The target was the S23 ribosomal protein from Bacteroidota: MVEKTKFKFEKLRIWQDAMNLGEQINLIADDFPKKEAYNLSSQICRAADSVALNISEGSIVQSKPEFRKFLGYSVRSLAEVVTCLYKASNRAYISDKEFEKLYDCCFKLMNMIIAFRNKI

The starting nanobody, numbered sequentially along its chain, was: EVQLVESGGGLVQPGGSLTLSCAASGFTIRRFRMAWYRQAPGKKRELVAGIYLLDTTDYMDSVKGRFTISRDNAKNSVYLQMNSLRAEDTAVYYCAARRIRRGKGEQYWGQGTLVTVSS

The predicted pose of the binder on its target:
């Protein structure tokens, strides 16, 4: 069966997992109190979406050093997501179970991105 | 016109099984934390199981391994599979939905369904 995915990054596990993380963060952040709409909600959503955006942008460049640089941006965005998750947890916006799931997803994804970056 | 309607309660022997259903209307459950509570006569209402955003779950200690909460967003419904039922599980079971957004949070309750576990 011929795959319908035409861009190289669509086949990357790190991109697929980053896209899923972005959707999960969006669902959680939508439930934060209205006062956070232009603060913590905006911050965490932007950081989470940037993970996938940087992977895709880096994958298209014809330079491995440049690709590695964009993968580094993705790792830094994950650190921002984790920090925002701690803030959400400290403010009781998410349950302990929700925090643990997203924290583990971020950690696994970070390690996968670092490993991928080391191989290119 | 928000509604949560529980069903599936009834009389069952110890060791038996029941599946409770909670159908929601007037809102979509996808963005809500959903839960089952129960209240036995003369006792305080207690949380039995919760299914949160991202489908993470939590259970009271006495039902772990016996009860399973799940949800079907397409059918706008939440379920509680109860296995290995015991006499102490006898209670009225309530479906609840909670969301923080809109200030103090949105919380809705169903009317309850009776589960009786008796020889």
């Amino acid at each position: 069966m011929v795959e319908k995915t035409k861009f190289k990054f669509e086949k990357l596990r790190i991109w697929q997992d980053a896209m899923n993380l972005g959707e999960q963060i969006n669902l959680i952040a939508d439930d934060f109190p209205k006062k956070e709409a232009y603060n913590l909600s905006s911050q965490i959503c932007r950081a989470a979406d940037s993970v996938a955006l940087n992977i895709s942008e880096g994958s298209i460049v014809q330079s491995k050093p440049e690709f590695r640089k964009f993968l580094g941006y993705s790792v830094r965005s994950l650190a921002e997501v984790v920090t925002c998750l701690y803030k959400a947890s400290n403010r009781a916006y998410i349950s302990d179970k929700e925090f643990e799931k997203l924290y583990d997803c971020c950690f696994k994804l970070m390690n996968m991105i670092i490993a991928f970056r080391n191989k290119i | 016109e928000v509604q949560l309607v529980e069903s599936g309660g009834g009389l069952v022997q110890p060791g038996g099984s029941l599946t409770l259903s909670c159908a929601a209307s007037g809102f979509t459950i996808r963005r809500f934390r959903m839960a089952w509570y129960r209240q036995a006569p003369g006792k305080k209402r207690e949380l039995v199981a919760g299914i949160y955003l991202l489908d993470t779950t939590d259970y009271m200690d006495s039902v772990k391994g016996r009860f399973t909460i799940s949800r079907d967003n397409a059918k706008n419904s939440v379920y509680l599979q109860m296995n290995s039922l015991r006499a102490e599980d006898t209670a009225v079971y309530y479906c609840a939905a909670r969301r923080i957004r809109r200030g103090k949070g949105e919380q809705y309750w169903g009317q309850g369904t009776l589960v009786t576990v008796s020889s």

All structures and effects on binding described here were computational predictions rather than measurements.

## Step 1: R33E

The binder's Arg33, in CDR1, formed salt bridges with target Asp31 and Glu98 and a hydrogen bond to the Tyr93 backbone. R33E was predicted to impair binding. No reliable bound structure emerged, probably because glutamate put a negative charge against two carboxylates.

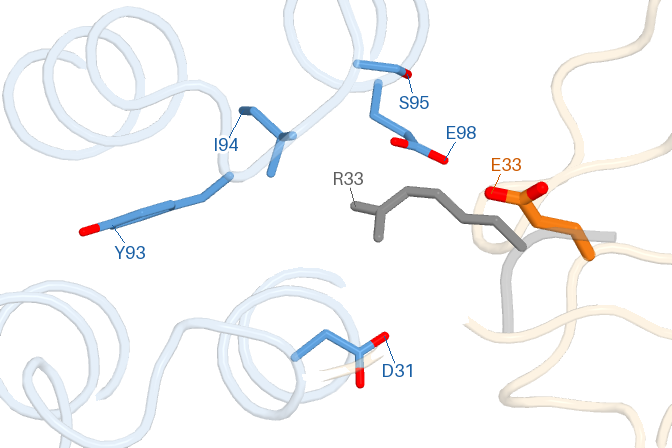
R33E near target Asp31, Tyr93 and Glu98, with the old side chain gray, the new one orange and target residues blue. Each close-up shows one of several predicted models, with close polar atoms joined by dashes; the description keeps to bonds found in a majority of the models.

## Step 2: R31N

R31N replaced another CDR1 arginine, this one paired with target Asp30. Predicted binding was essentially unchanged, and the parent sequence was kept. Asparagine only grazed target Leu27 and Asp31, suggesting that this salt bridge was dispensable.

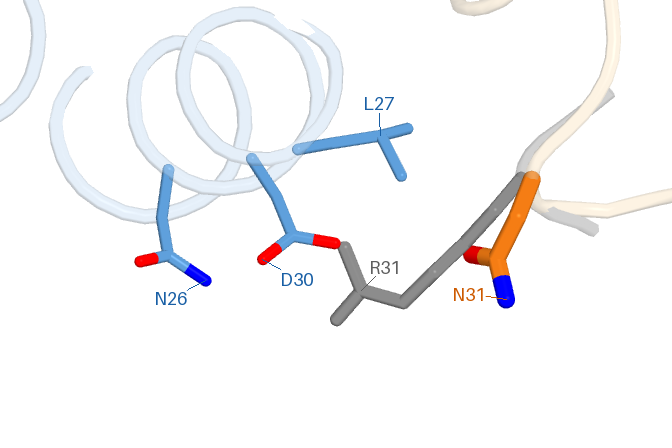
R31N beside target Asn26, Leu27 and Asp30.

## Step 3: L53W+R99I

In CDR2, Leu53 rested against target Ile28 and Asp31, with its backbone hydrogen-bonded to Glu98. In CDR3, Arg99 bridged target Asp30 and Asp31. The double mutant ranked far lower and could not be placed with confidence. Crowding by tryptophan, loss of the positive charge, or both could have been responsible.

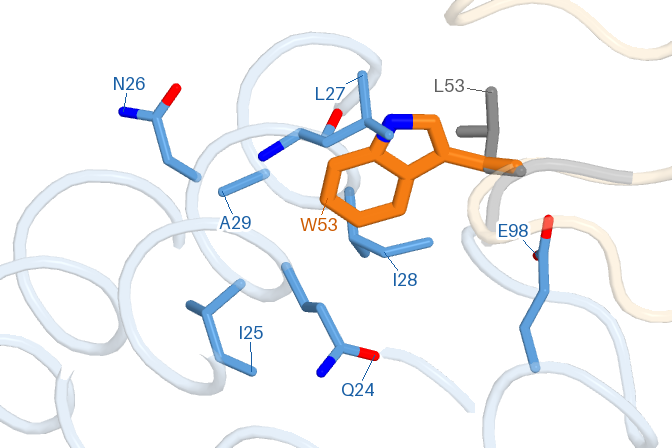
L53W laid onto the parent's pose, near target Leu27, Ile28 and Glu98.

## Step 4: L53I+R101K

These conservative mutations altered binder Leu53, next to target Ile28, and CDR3's Arg101, which held both the side chain and backbone of target Asp30. The predicted effect was negative, and the binding geometry was uncertain. Since hydrophobicity and charge were preserved, side-chain shape seemed to matter at one or both positions.

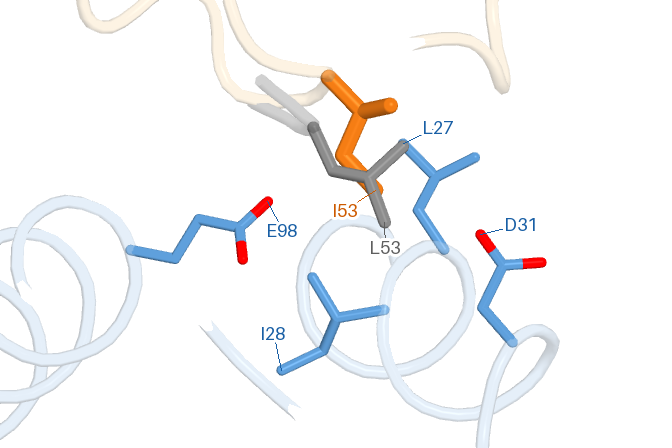
L53I among target Leu27, Ile28, Asp31 and Glu98.

## Step 5: R101E

R101E reversed the charge of binder Arg101, a salt-bridge partner of target Asp30. This variant was expected to be a weaker binder. Its contacts could not be assigned, but repulsion from target Asp30 and Asp31 was a plausible cause.

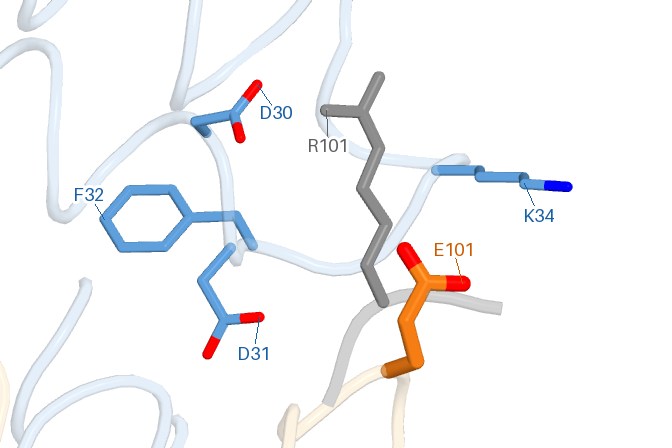
R101E near target Asp30, Asp31 and Lys34.

## Step 6: R33N

R33N put a neutral amide where binder Arg33 had linked target Asp31 and Glu98. Predicted binding was weaker, with no dependable model of the complex. Avoiding repulsion was apparently not enough, as asparagine lacked the reach and charge to engage both acids.

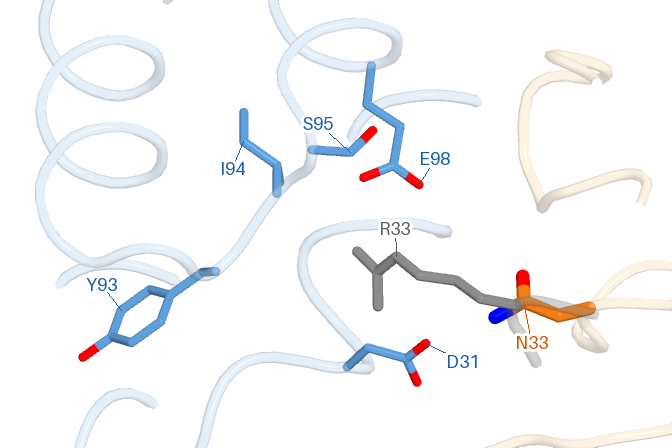
R33N facing target Asp31, Tyr93 and Glu98.

## Step 7: I100G

Ile100 in CDR3 lay against target Pro33 and Tyr93, and its backbone hydrogen-bonded to Asp31. Removing the side chain with I100G was predicted to improve binding, and the variant became the parent sequence. The backbone bond survived, while binder Arg101 now reached target Tyr93 and the Arg91 backbone. Glycine's flexibility may have let the loop settle into a better arrangement.

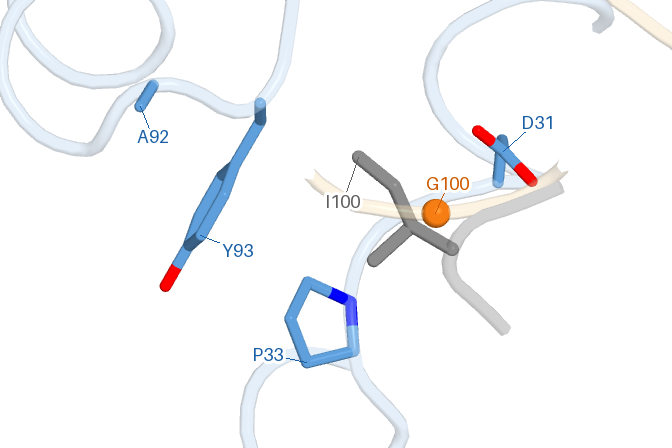
I100G beside target Asp31, Pro33 and Tyr93.

## Step 8: R99Y

R99Y removed the binder arginine that paired with target Asp30 and Asp31 and also hydrogen-bonded to the Asp30 backbone. The predicted effect was strongly negative, and no trustworthy pose remained. Tyrosine can donate a hydrogen bond, but these adjacent acids probably needed a positive charge.

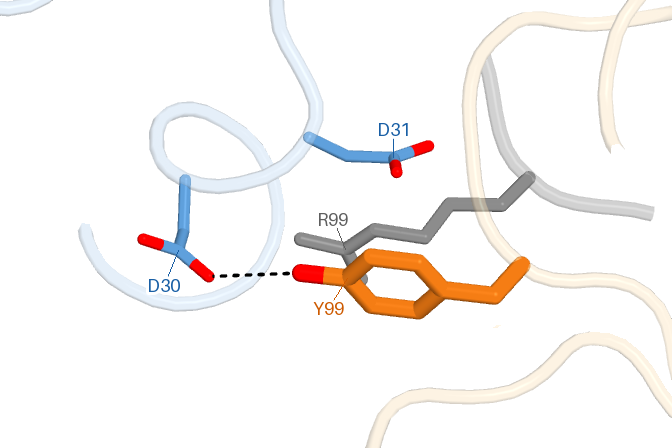
R99Y opposite target Asp30 and Asp31.

## Step 9: Y52S+R101M

Tyr52 in CDR2 touched target Ser95, Lys97 and Glu98, while binder Arg101 contacted target Arg91 and Tyr93. Y52S+R101M ranked far higher, and both mutations were carried forward.

Binder Ser52 hydrogen-bonded to target Glu98, and binder Met101 lay along target Tyr93, Ile94 and Ser95. The backbone of binder Thr57 gained a hydrogen bond to target Lys97, although binder Arg33 lost its bond to target Tyr93. The small serine may have let CDR2 sit closer while methionine supplied a flexible, nonpolar surface for the target loop, but their contributions could not be separated.

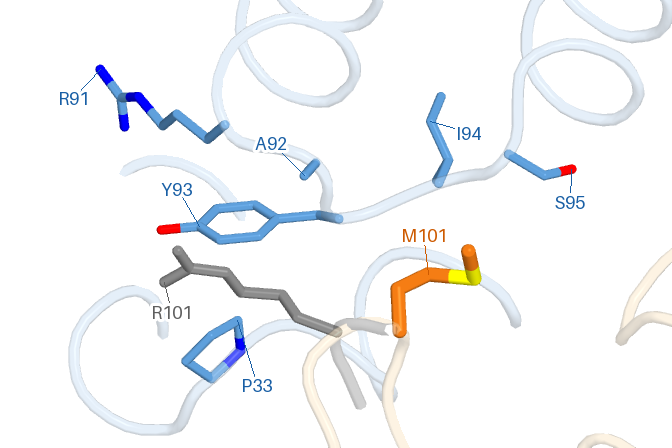
R101M alongside target Tyr93, Ile94 and Ser95.

## Step 10: K104D

Lys104 in CDR3 had no lasting contact with the target. K104D was expected to give a stronger binder and joined the parent sequence. The aspartate only brushed target Pro33, and binder Met101 added a contact with target Ala92. An indirect effect on the shape or charge balance of this arginine-rich loop was possible, but the contacts explained little.

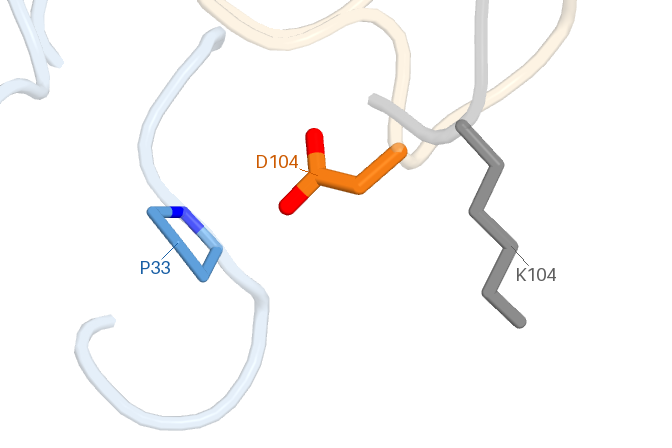
K104D near target Pro33, with the old binder laid onto the new pose.

## Step 11: M101A+D104G

This pair trimmed binder Met101, which covered target Ala92 through Ser95, and binder Asp104, at the edge of target Pro33. Predicted binding was weaker. Binder Ala101 still touched target Tyr93 and made backbone hydrogen bonds with Asp31, but binder Ser52 and Leu53 lost their hydrogen bonds to target Glu98. The disturbance, from either mutation or both, appeared to spread to CDR2.

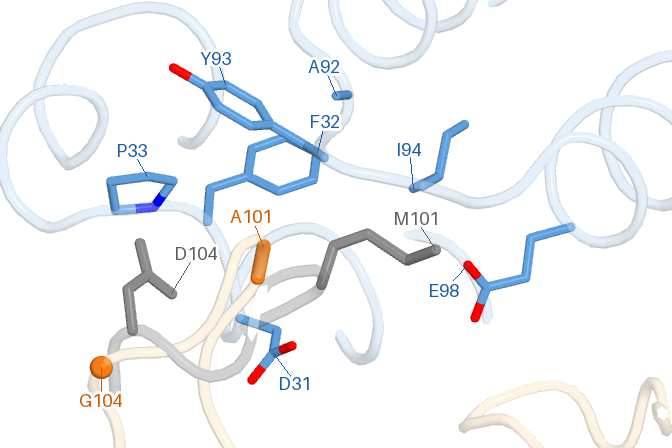
M101A+D104G near target Asp31, Pro33, Ala92 and Tyr93.

## Step 12: L54I

Leu54 in CDR2 nestled among target Gln24, Ile28, Glu98 and Leu102, with its backbone bonded to Lys101. L54I ranked about level with the parent sequence and was not adopted. Isoleucine kept most of those contacts, trading target Ile28 for packing against Lys101, so the site seemed to accept either aliphatic shape.

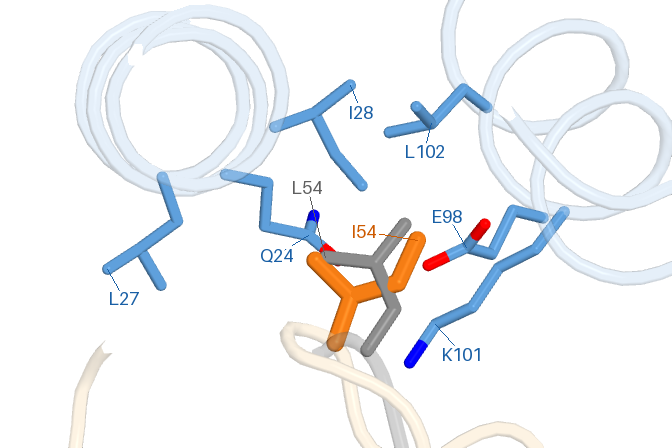
L54I among target Gln24, Ile28, Lys101 and Leu102.

## Step 13: D104F

D104F placed an aromatic ring where binder Asp104 had skimmed target Pro33. It was predicted to impair binding. Phenylalanine did pack against the proline, so the contacts did not explain the decline; losing the negative charge may have outweighed the added packing.

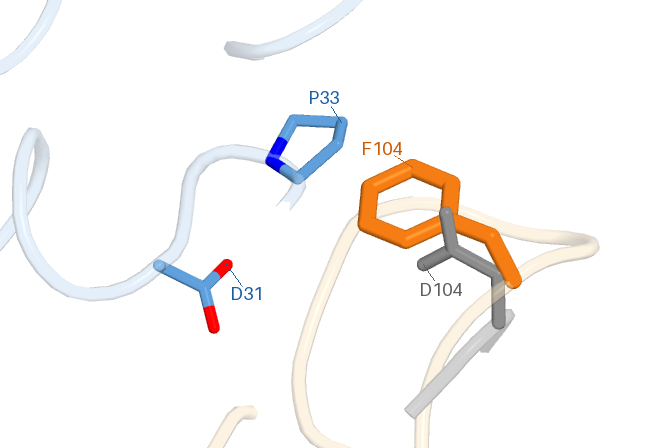
D104F beside target Asp31 and Pro33.

## Step 14: D58W+R99N

Both original residues made salt bridges, CDR2's Asp58 with target Lys97 and binder Arg99 with target Asp30 and Asp31. The variant was expected to be a much weaker binder and had no well-defined bound position. Losing complementary charges was the likely cause, though the share due to D58W was unknown.

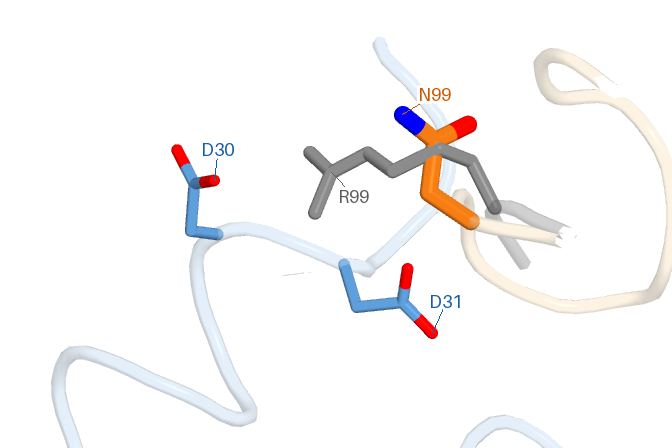
R99N laid onto the parent's pose, opposite target Asp30 and Asp31.

## Step 15: L53W+R99K

Here tryptophan replaced binder Leu53, against target Leu27, Ile28 and Asp31, and lysine replaced binder Arg99, at target Asp30 and Asp31. Predicted binding was far weaker. The lysine paired only with Asp30. The tryptophan kept leucine's packing partners, but binder Ser52 lost its hydrogen bond to target Glu98, and binder Leu54 left target Ile28. The bulky ring may have displaced CDR2, and lysine may have been a poor substitute for arginine's broad guanidinium group.

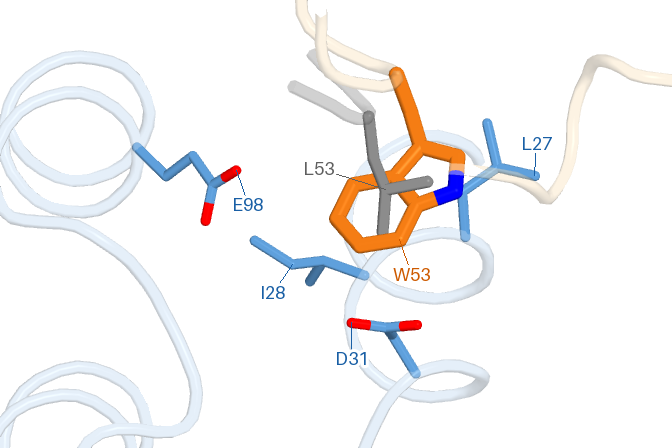
L53W against target Leu27, Ile28, Asp31 and Glu98.

## Step 16: L54D

L54D introduced a carboxylate where binder Leu54 met target Gln24, Ile28, Glu98 and Leu102. The variant ranked far lower and could not be positioned reliably. Burying a charge against nonpolar residues, next to another acid, was probably costly in a way that isoleucine was not.

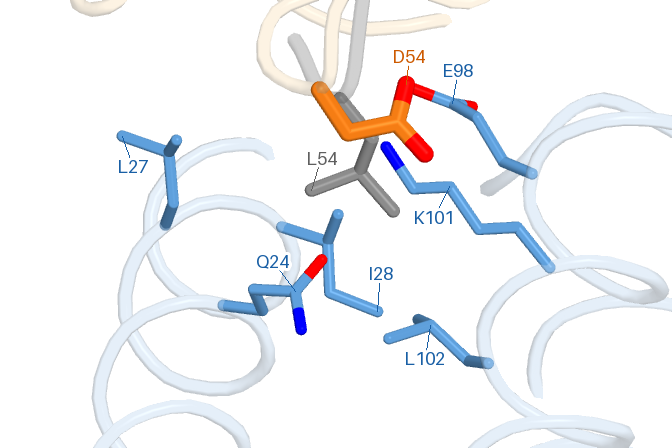
L54D laid onto the parent's pose, near target Ile28, Glu98 and Leu102.

## Step 17: R102Y

Arg102 in CDR3 made only glancing contact with target Arg91 and Ala92. The predicted effect of R102Y was neutral, so the parent sequence stayed. Tyrosine leaned on target Ala92 while binder Met101 lost that contact, perhaps an even exchange.

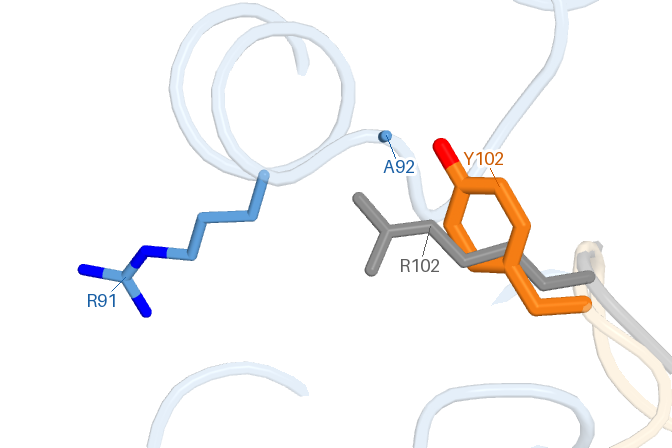
R102Y next to target Arg91 and Ala92.

## Step 18: R33F

R33F put a hydrophobic ring in place of the binder arginine spanning target Asp31 and Glu98. It was predicted to impair binding severely, leaving the complex unresolved. Phenylalanine may have shielded those acids from water without offering them a partner.

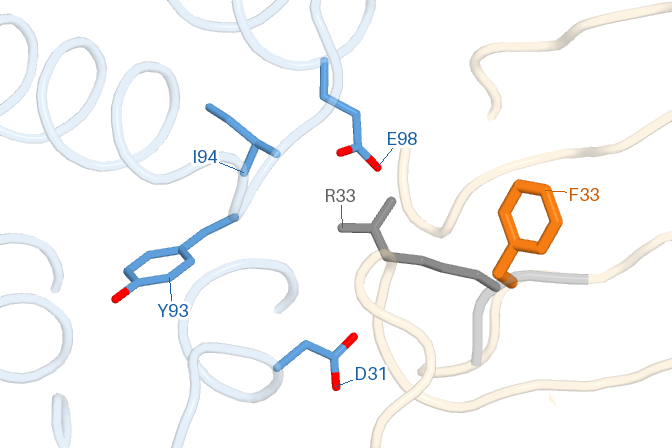
R33F near target Asp31, Tyr93 and Glu98.

## Step 19: G100V+D104F

Binder Gly100 bonded to target Asp31 through its backbone, and binder Asp104 lay just within reach of target Pro33. With G100V+D104F, predicted binding was much weaker, and no convincing pose was found. D104F alone had cost less, suggesting that valine added a penalty. Like the original isoleucine, it branches near the backbone and may have restricted the loop.

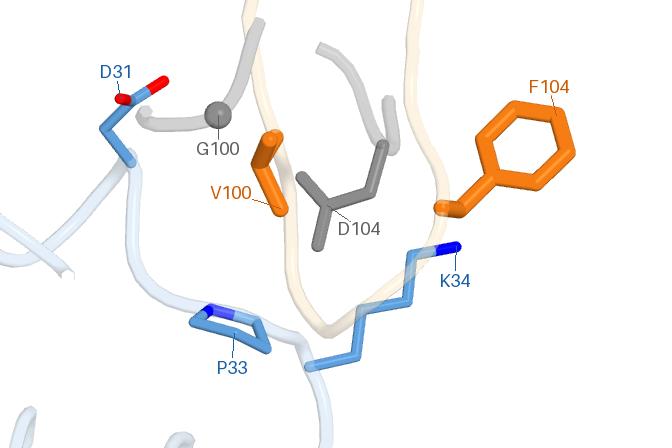
G100V+D104F laid onto the parent's pose, near target Asp31, Pro33 and Lys34.

## The resulting design and the target's preferences

The best design came from step 10, carried Y52S+I100G+R101M+K104D and ranked far higher than the start: EVQLVESGGGLVQPGGSLTLSCAASGFTIRRFRMAWYRQAPGKKRELVAGISLLDTTDYMDSVKGRFTISRDNAKNSVYLQMNSLRAEDTAVYYCAARRGMRGDGEQYWGQGTLVTVSS

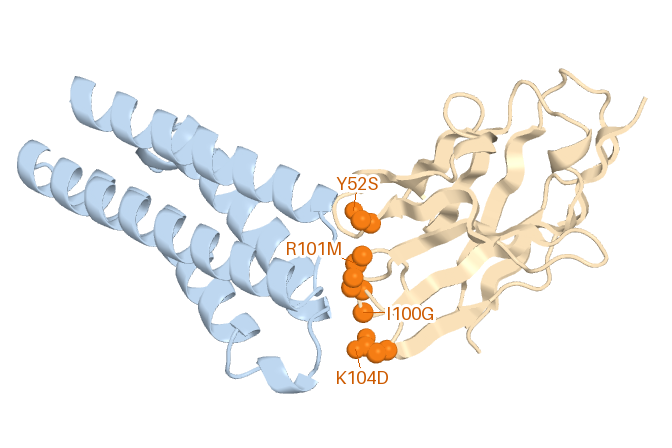
The final complex, with the target pale blue, the binder pale orange and the side chains that differ from the start as orange spheres.

The predictions favored arginines at binder positions 33 and 99, facing the acidic patch of target Asp30, Asp31 and Glu98. Every variant lacking either ranked lower, whereas binder Arg31 and Arg102 each tolerated the substitution tried. Against the helical surface around target Ile28 and Leu102, they favored medium aliphatic side chains: leucine or isoleucine at binder position 54, and probably leucine at 53, which was never changed alone.

They also favored glycine at binder position 100, aspartate at 104, and the combination of a small hydrogen-bonding serine at 52 with methionine at 101, along the target's Ala92 to Ser95 loop. The binder choices to avoid, on these predictions, were acids at 33, 54 or 101, uncharged residues at 33 or 99, beta-branched residues at 100, phenylalanine at 104 and possibly a bulky ring at 53.